A nanobody against ribonuclease VapC20

This site on ribonuclease VapC20 asked a binder to handle two kinds of chemistry at once. Leucine and valine side chains lay along helices edged with arginines, while an aspartate-rich stretch sat close by. Covering the nonpolar surface therefore meant approaching charged groups that are costly to take out of water.

The target sequence was: MKCVFADTSYYIALVNPDDCAHDKAARWLLGQTGRVKTTEYVLLEVGNSLSKVIDKPAFARLIDRIGTDPATEVIPASLDLFDAGCRLHRKRLDKDWSLTDCISFVVMRREGLKEALTADKHFEQAGFTKLL

The starting nanobody sequence was: QVQLVESGGGLVQAGGSLRLSCAASGFTISGASTHWYRQAPGKEREWVAAISGSRGRIHYADSVKGRFTISRDNAKNTVYLQMNSLKPEDTAVYYCNVFDLLSPEGSLNYWGQGTQVTVSA

Backbone model:
Amino acid sequence: MKCVFADTSYYIALVNPDDCAHDKAARWLLGQTGRVKTTEYVLLEVGNSLSKVIDKPAFARLIDRIGTDPATEVIPASLDLFDAGCRLHRKRLDKDWSLTDCISFVVMRREGLKEALTADKHFEQAGFTKLL
Amino acid sequence: QVQLVESGGGLVQAGGSLRLSCAASGFTISGASTHWYRQAPGKEREWVAAISGSRGRIHYADSVKGRFTISRDNAKNTVYLQMNSLKPEDTAVYYCNVFDLLSPEGSLNYWGQGTQVTVSA
């Protein structure tokens, strides 16, 4: 099945044509044939990065677009995911993985996802394929 | 009225050159991303090149690097694709796309009608 995980850097790249990963993100979206999974934790990070008054309407439009896109599934925040992410974060004291990354890796492993829309090298370190 | 019009296609001998234009009206291309795609008969559409953002960041497909040059003239609201050292395998209909997912004007994903490029041996 052709389902990929979408990370914070994918959404940031999409909304900003001056982002160095913008062209790759746009090309993937324009050629999309599969589904996308992401998490509320990822969207929280995106929203936090778009916190300036001038950026808030862009985040609102992004959330509305994600909410109406049948090809995108947003996995809700849960105590189960938060706890599992924290356990991975504590287990890998040798890695600079953020808690959000750890939660994303838990989701990807549980869902059998191998590929991620991310520019973050930590996804490769965790054994996944970067598409950006 | 929003419109993207490609032009500059035609028949050319291998080794020759063509310059394609993608002219936009009804919206502004500066700051957005503009992509060239091509599609040969019986094949899937292939990405060729892009110029994106206010600083005009440029990328090329490996198959065209060194032979094709993308450029943007913001005053004319037009993107160009200079195609040099053309090969028969470059034969395709060339399409431009202007992409601006989250512009204040809404999600923009405009395609032109395409222009035919034919490269004879």

All structures and effects on binding came from computation, and none was measured. Residues are numbered sequentially along each chain, not by an antibody scheme.

At the start, the binder's CDR2 loop hydrogen-bonded to the target's Asp18, Asp19 and Asp23, and Ser33 in CDR1 to the target's His22. In CDR3, Phe99, Leu101 and Leu102 rested against the target's helices.

The first mutant changed Ser54 to Arg in CDR2, and predicted binding was essentially unchanged. The serine had hydrogen-bonded to the target's Asp18 through both backbone and side chain. Arginine kept only the backbone bond and formed no salt bridge, despite its complementary charge. The starting design was retained.

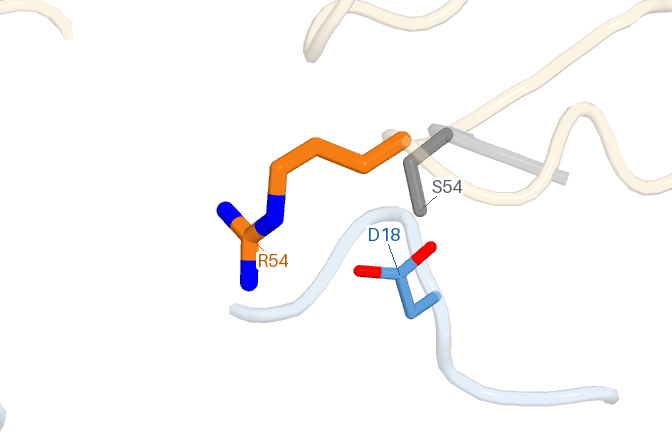
Ser54 to Arg beside the target's Asp18, with the old side chain in gray, the new one in orange and the target in blue. Only one of the repeated predictions is pictured each time, with dashes for its possible hydrogen bonds; only those that persist from model to model count as bonds in the text.

Changing Leu101 to Phe in CDR3 brought a large predicted gain. Leucine had touched the target's Leu14, Leu29 and Arg65. Phenylalanine kept these, reached Val15 and Leu62 as well, and hydrogen-bonded to Arg65 through its backbone. The broader ring probably filled the nonpolar surface between the helices more completely. Nearby, the binder's Gly106 and Leu108 picked up the target's Arg65 and Leu29, respectively, while its Phe99 and Leu102 let go of Leu30 and Leu62. This mutant became the best design so far.

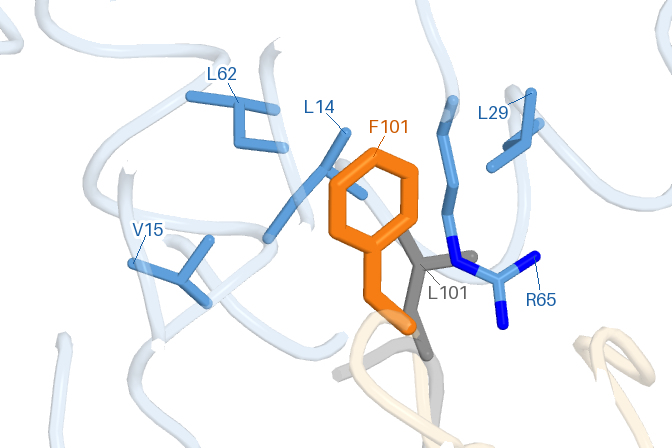
Leu101 to Phe among the target's Leu14, Val15, Leu29, Leu62 and Arg65.

On that design, Ser33 to Tyr in CDR1 sent computed binding sharply down. Serine had lain against the target's His22 and hydrogen-bonded to it. The mutant could not be placed reliably on the target, so its contacts were unknown, but a bulky ring may not have fitted there.

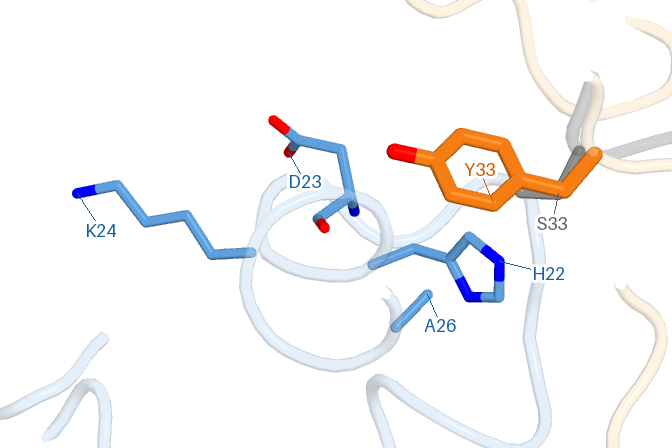
Ser33 to Tyr with the target's His22, Asp23, Lys24 and Ala26.

Ser33 to Arg, at the same position, gave a much poorer predicted binder. Although the target's Asp23 offered an opposite charge nearby, no dependable model of the complex emerged. As with tyrosine, the likely problem was a large side chain where a small hydroxyl had met the target's His22. Serine stayed.

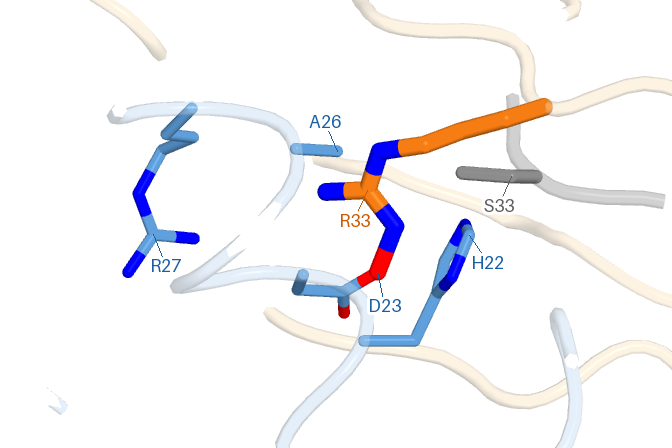
Ser33 to Arg with the target's His22, Asp23, Ala26 and Arg27.

With Phe99 to Thr in CDR3, predicted binding was greatly reduced. The ring had spanned the target's Leu14, His22, Ala26 and Leu29, whereas the mutant's position on the target was uncertain. A short, partly polar side chain presumably could not cover that patch, and the change was dropped.

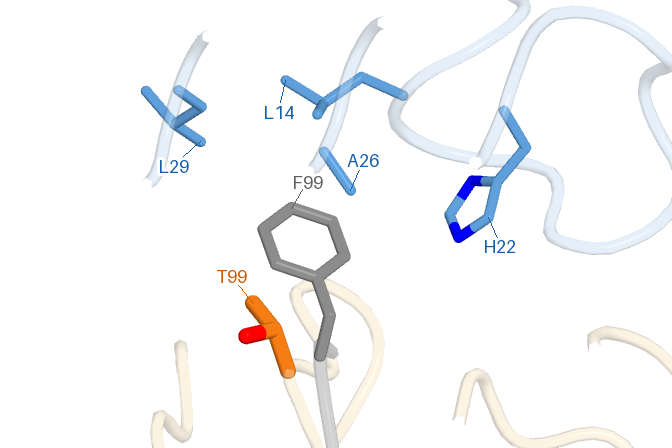
Phe99 to Thr near the target's Leu14, His22, Ala26 and Leu29.

Ser54 to Arg was then made in the design carrying Phe101, and computed binding went up. Arginine again kept only the backbone bond to the target's Asp18, but this time its neighbors' contacts shifted. The binder's Arg55 gained a backbone hydrogen bond to Asp18 and its Ala50 settled against the target's Asp23, while its Arg57 lost bonds to the target backbone from Pro17 to Asp19. Extra positive charge may have suited this acidic loop, though the contacts did not clearly explain why it helped only now. Arg54 was carried forward.

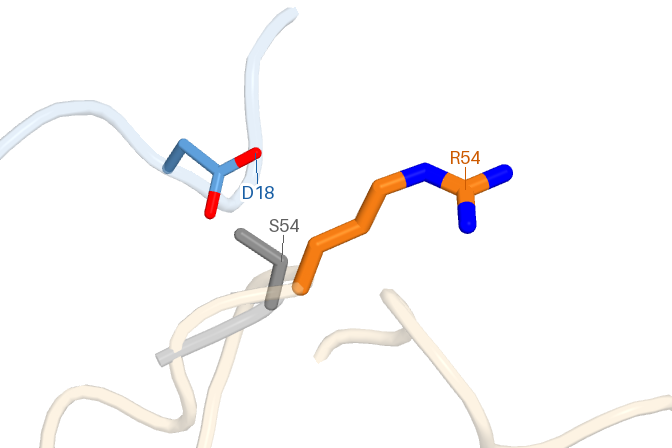
Ser54 to Arg, shown with the target's Asp18.

The next mutant combined Gly53 to Glu in CDR2 with Pro104 to Met in CDR3, for a large predicted loss. Glycine had only grazed the target's Pro17 and Asp18, and proline its Arg61; the mutant yielded no trustworthy bound structure. Glutamate may have been repelled by the acidic loop, or replacing glycine or proline may have altered a binder loop's shape. Neither change could be blamed alone, and neither was kept.

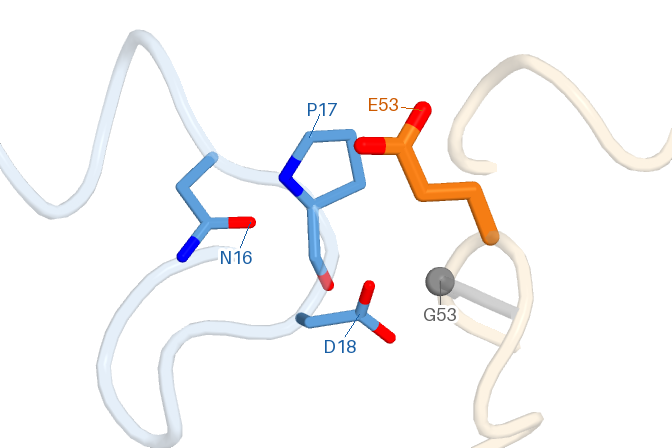
Gly53 to Glu, with the mutant laid onto the earlier design's pose, near the target's Asn16, Pro17 and Asp18.

Phe99 to Leu made a far poorer predicted binder than the best design so far. Leucine still met the target's Ala26 and Leu29 and added Leu30, but no longer reached Leu14 or His22. Together with the threonine result, this suggested that hydrophobicity alone was not enough and that the ring's size and flat shape mattered. Phe99 remained.

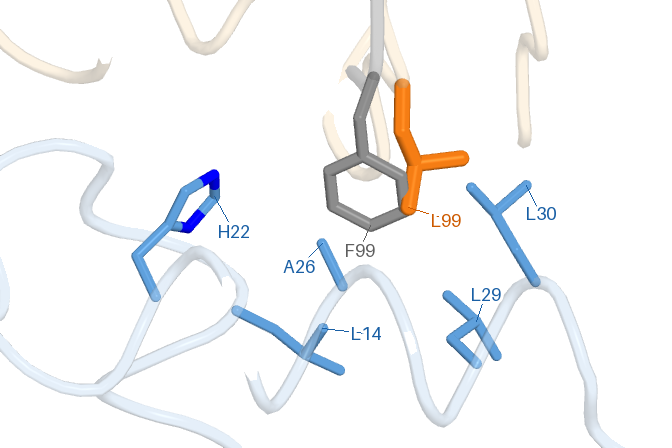
Phe99 to Leu among the target's Leu14, His22, Ala26, Leu29 and Leu30.

When Gly31 to Asn in CDR1 was paired with Glu105 to Asp in CDR3, predicted binding improved. Position 31 only brushed the target's Pro17 before and after, and neither acid at 105 made a lasting contact. Elsewhere, the binder's Ser33 kept its hydrogen bond to the target's His22 but lost its close packing, and Phe101 lost the target's Leu29. These contacts did not explain the gain, nor could it be assigned to either change. Both entered the best design so far.

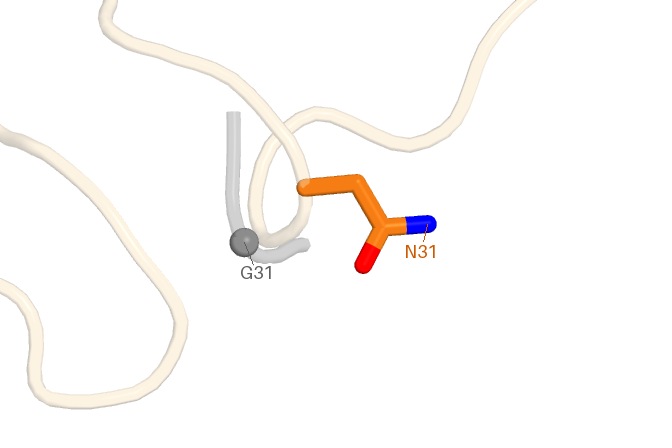
Gly31 to Asn, with no target residue near enough to be drawn.

Computed binding fell steeply with Asn109 to Met in CDR3. Asparagine had scarcely reached the target's Leu30, while methionine lay against it, and the binder's His59 stopped packing against the target's Asp23. The new nonpolar contact may have come at the expense of the fit across the site, though the size of the loss was not evident from the contacts. Asparagine was kept.

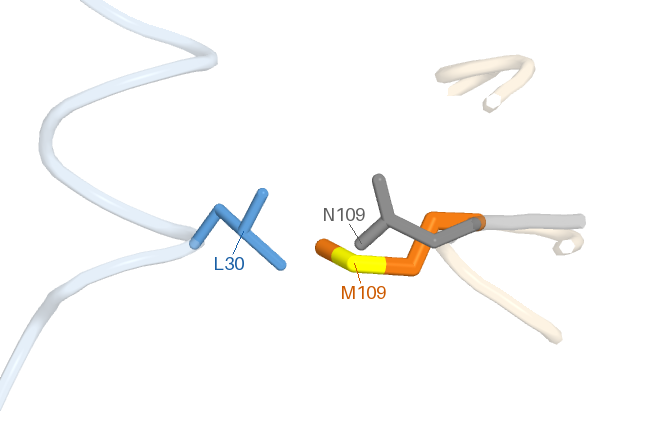
Asn109 to Met beside the target's Leu30.

Phe101 to Gly produced a large predicted loss. Removing the ring gave up its contacts with the target's Leu14, Val15, Leu62 and Arg65, and glycine made only a backbone hydrogen bond to Arg61. Contacts around the acidic stretch also rearranged. Glycine, leucine and phenylalanine together suggested that covering this nonpolar surface was important, and the ring stayed.

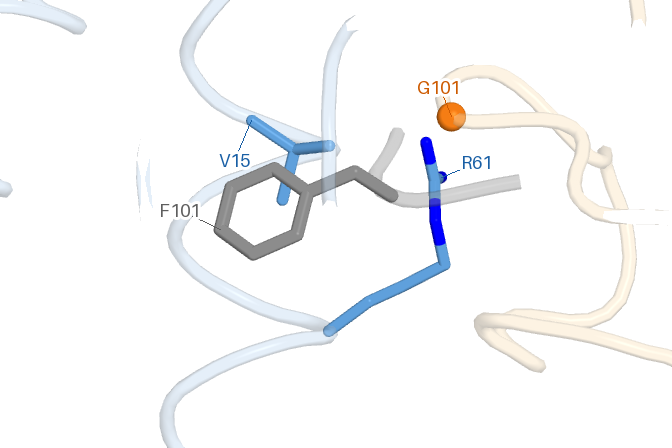
Phe101 to Gly, with the old binder laid onto the new pose, near the target's Val15 and Arg61.

After Pro104 to Glu, predicted binding was reduced. Like proline, glutamate only skimmed the target's Arg61, forming no salt bridge. The binder's Ser103 lost its backbone hydrogen bond to that arginine, although Phe101 and Leu102 gained contacts. Proline may have held the neighboring backbone in position, and it was retained.

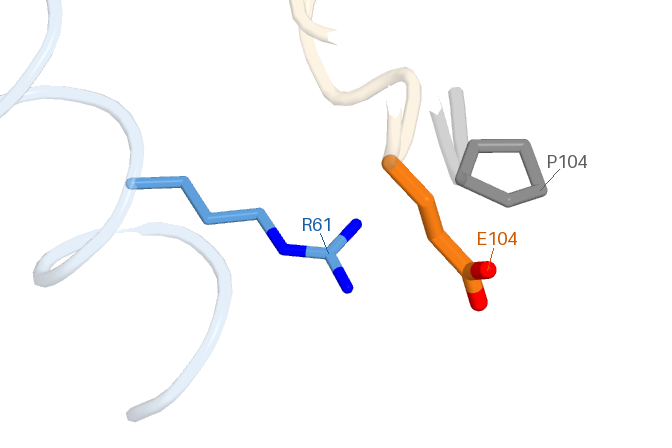
Pro104 to Glu beside the target's Arg61.

Changing Ser107 to Trp in CDR3 drove computed binding far down. Serine had made no consistent contact, whereas tryptophan lay on the target's Leu29, Leu30 and Arg65. However, the binder's Leu108 lost its hold on Leu29 and Arg65, and its Gly106 lost the backbone bond to Arg65. The indole seemed to displace neighbors that already served this surface, and it was not kept.

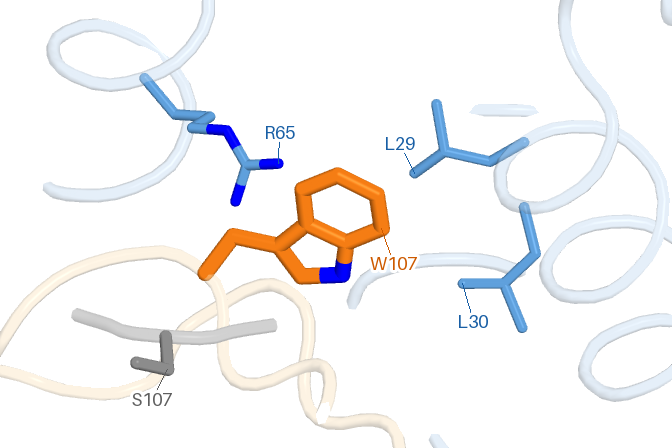
Ser107 to Trp with the target's Leu29, Leu30 and Arg65.

The mutant with Ser103 to Lys in CDR3 was a poorer predicted binder. Serine's backbone had hydrogen-bonded to the target's Arg61; lysine lost that bond and made only glancing contact with Arg61 and Arg65. Repulsion from these arginines was a plausible cause. The best design so far stood.

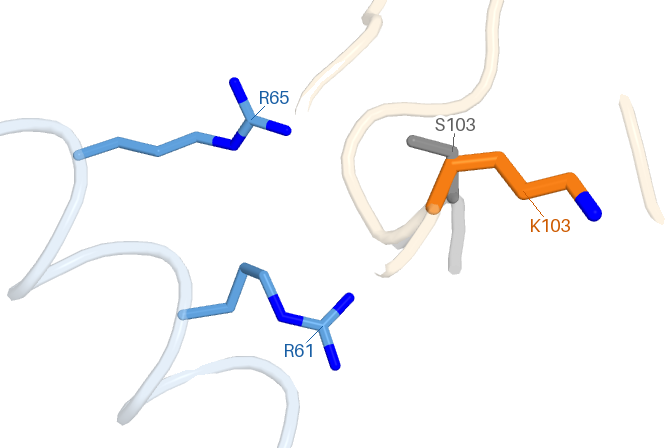
Ser103 to Lys near the target's Arg61 and Arg65.

Ser33 to Leu lowered computed binding. Leucine pressed against the target's His22 and Asp23 but could not supply serine's hydrogen bond, and the binder's His35 and Ala50 lost contact with Asp23. Like tyrosine and arginine, it appeared too bulky for a spot suited to a small polar group, and it was set aside.

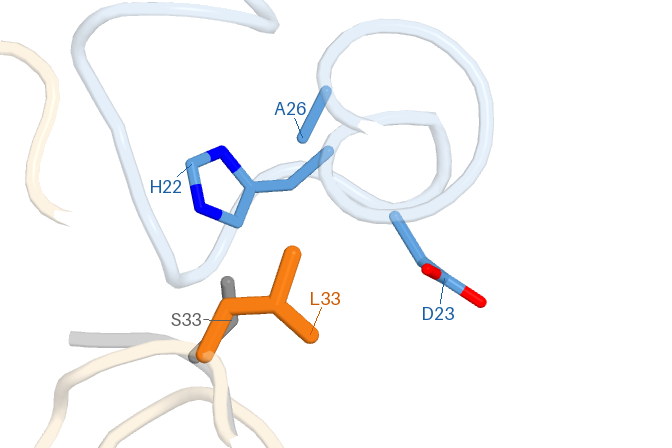
Ser33 to Leu with the target's His22, Asp23 and Ala26.

The best design overall carried Gly31 to Asn, Ser54 to Arg, Leu101 to Phe and Glu105 to Asp. It was a far better predicted binder than the starting nanobody, and its interface was modelled with confidence.

Its sequence was: QVQLVESGGGLVQAGGSLRLSCAASGFTISNASTHWYRQAPGKEREWVAAISGRRGRIHYADSVKGRFTISRDNAKNTVYLQMNSLKPEDTAVYYCNVFDFLSPDGSLNYWGQGTQVTVSA

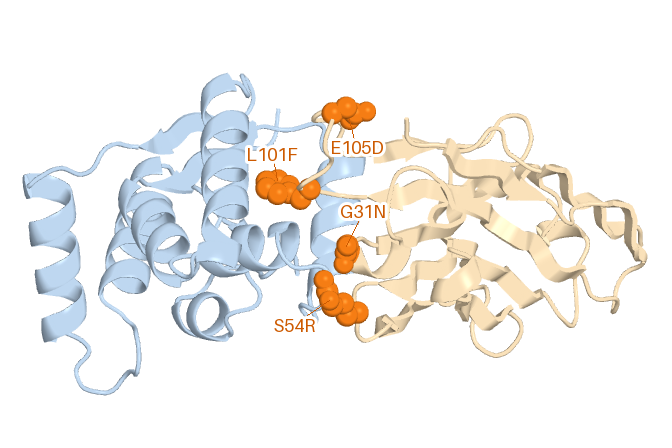
The whole final complex, with the target in pale blue, the binder in pale orange and the side chains that differ from the start as orange spheres.

Against this target, the predictions favored aromatic rings at binder positions 99 and 101, with Phe99 over the target's Leu14, His22, Ala26 and Leu29, and Phe101 over its Leu14, Val15, Leu62 and Arg65. The binder's Leu102 and Leu108 extended that cover, while the backbones of Ser103 and Gly106 bonded to the target's Arg61 and Arg65. On the polar side, they favored a small hydrogen-bonding residue at binder position 33, facing the target's His22. The binder's Ser52 and His59 bonded to the target's Asp23 but were never varied, and arginine at 54 was favored only once Phe101 was present.

The predictions disfavored bulk at binder position 33, smaller side chains at 99 or 101, lysine at 103 and glutamate in place of Pro104. They also went against large nonpolar residues at 107 and 109, where new contacts came with the loss of existing ones.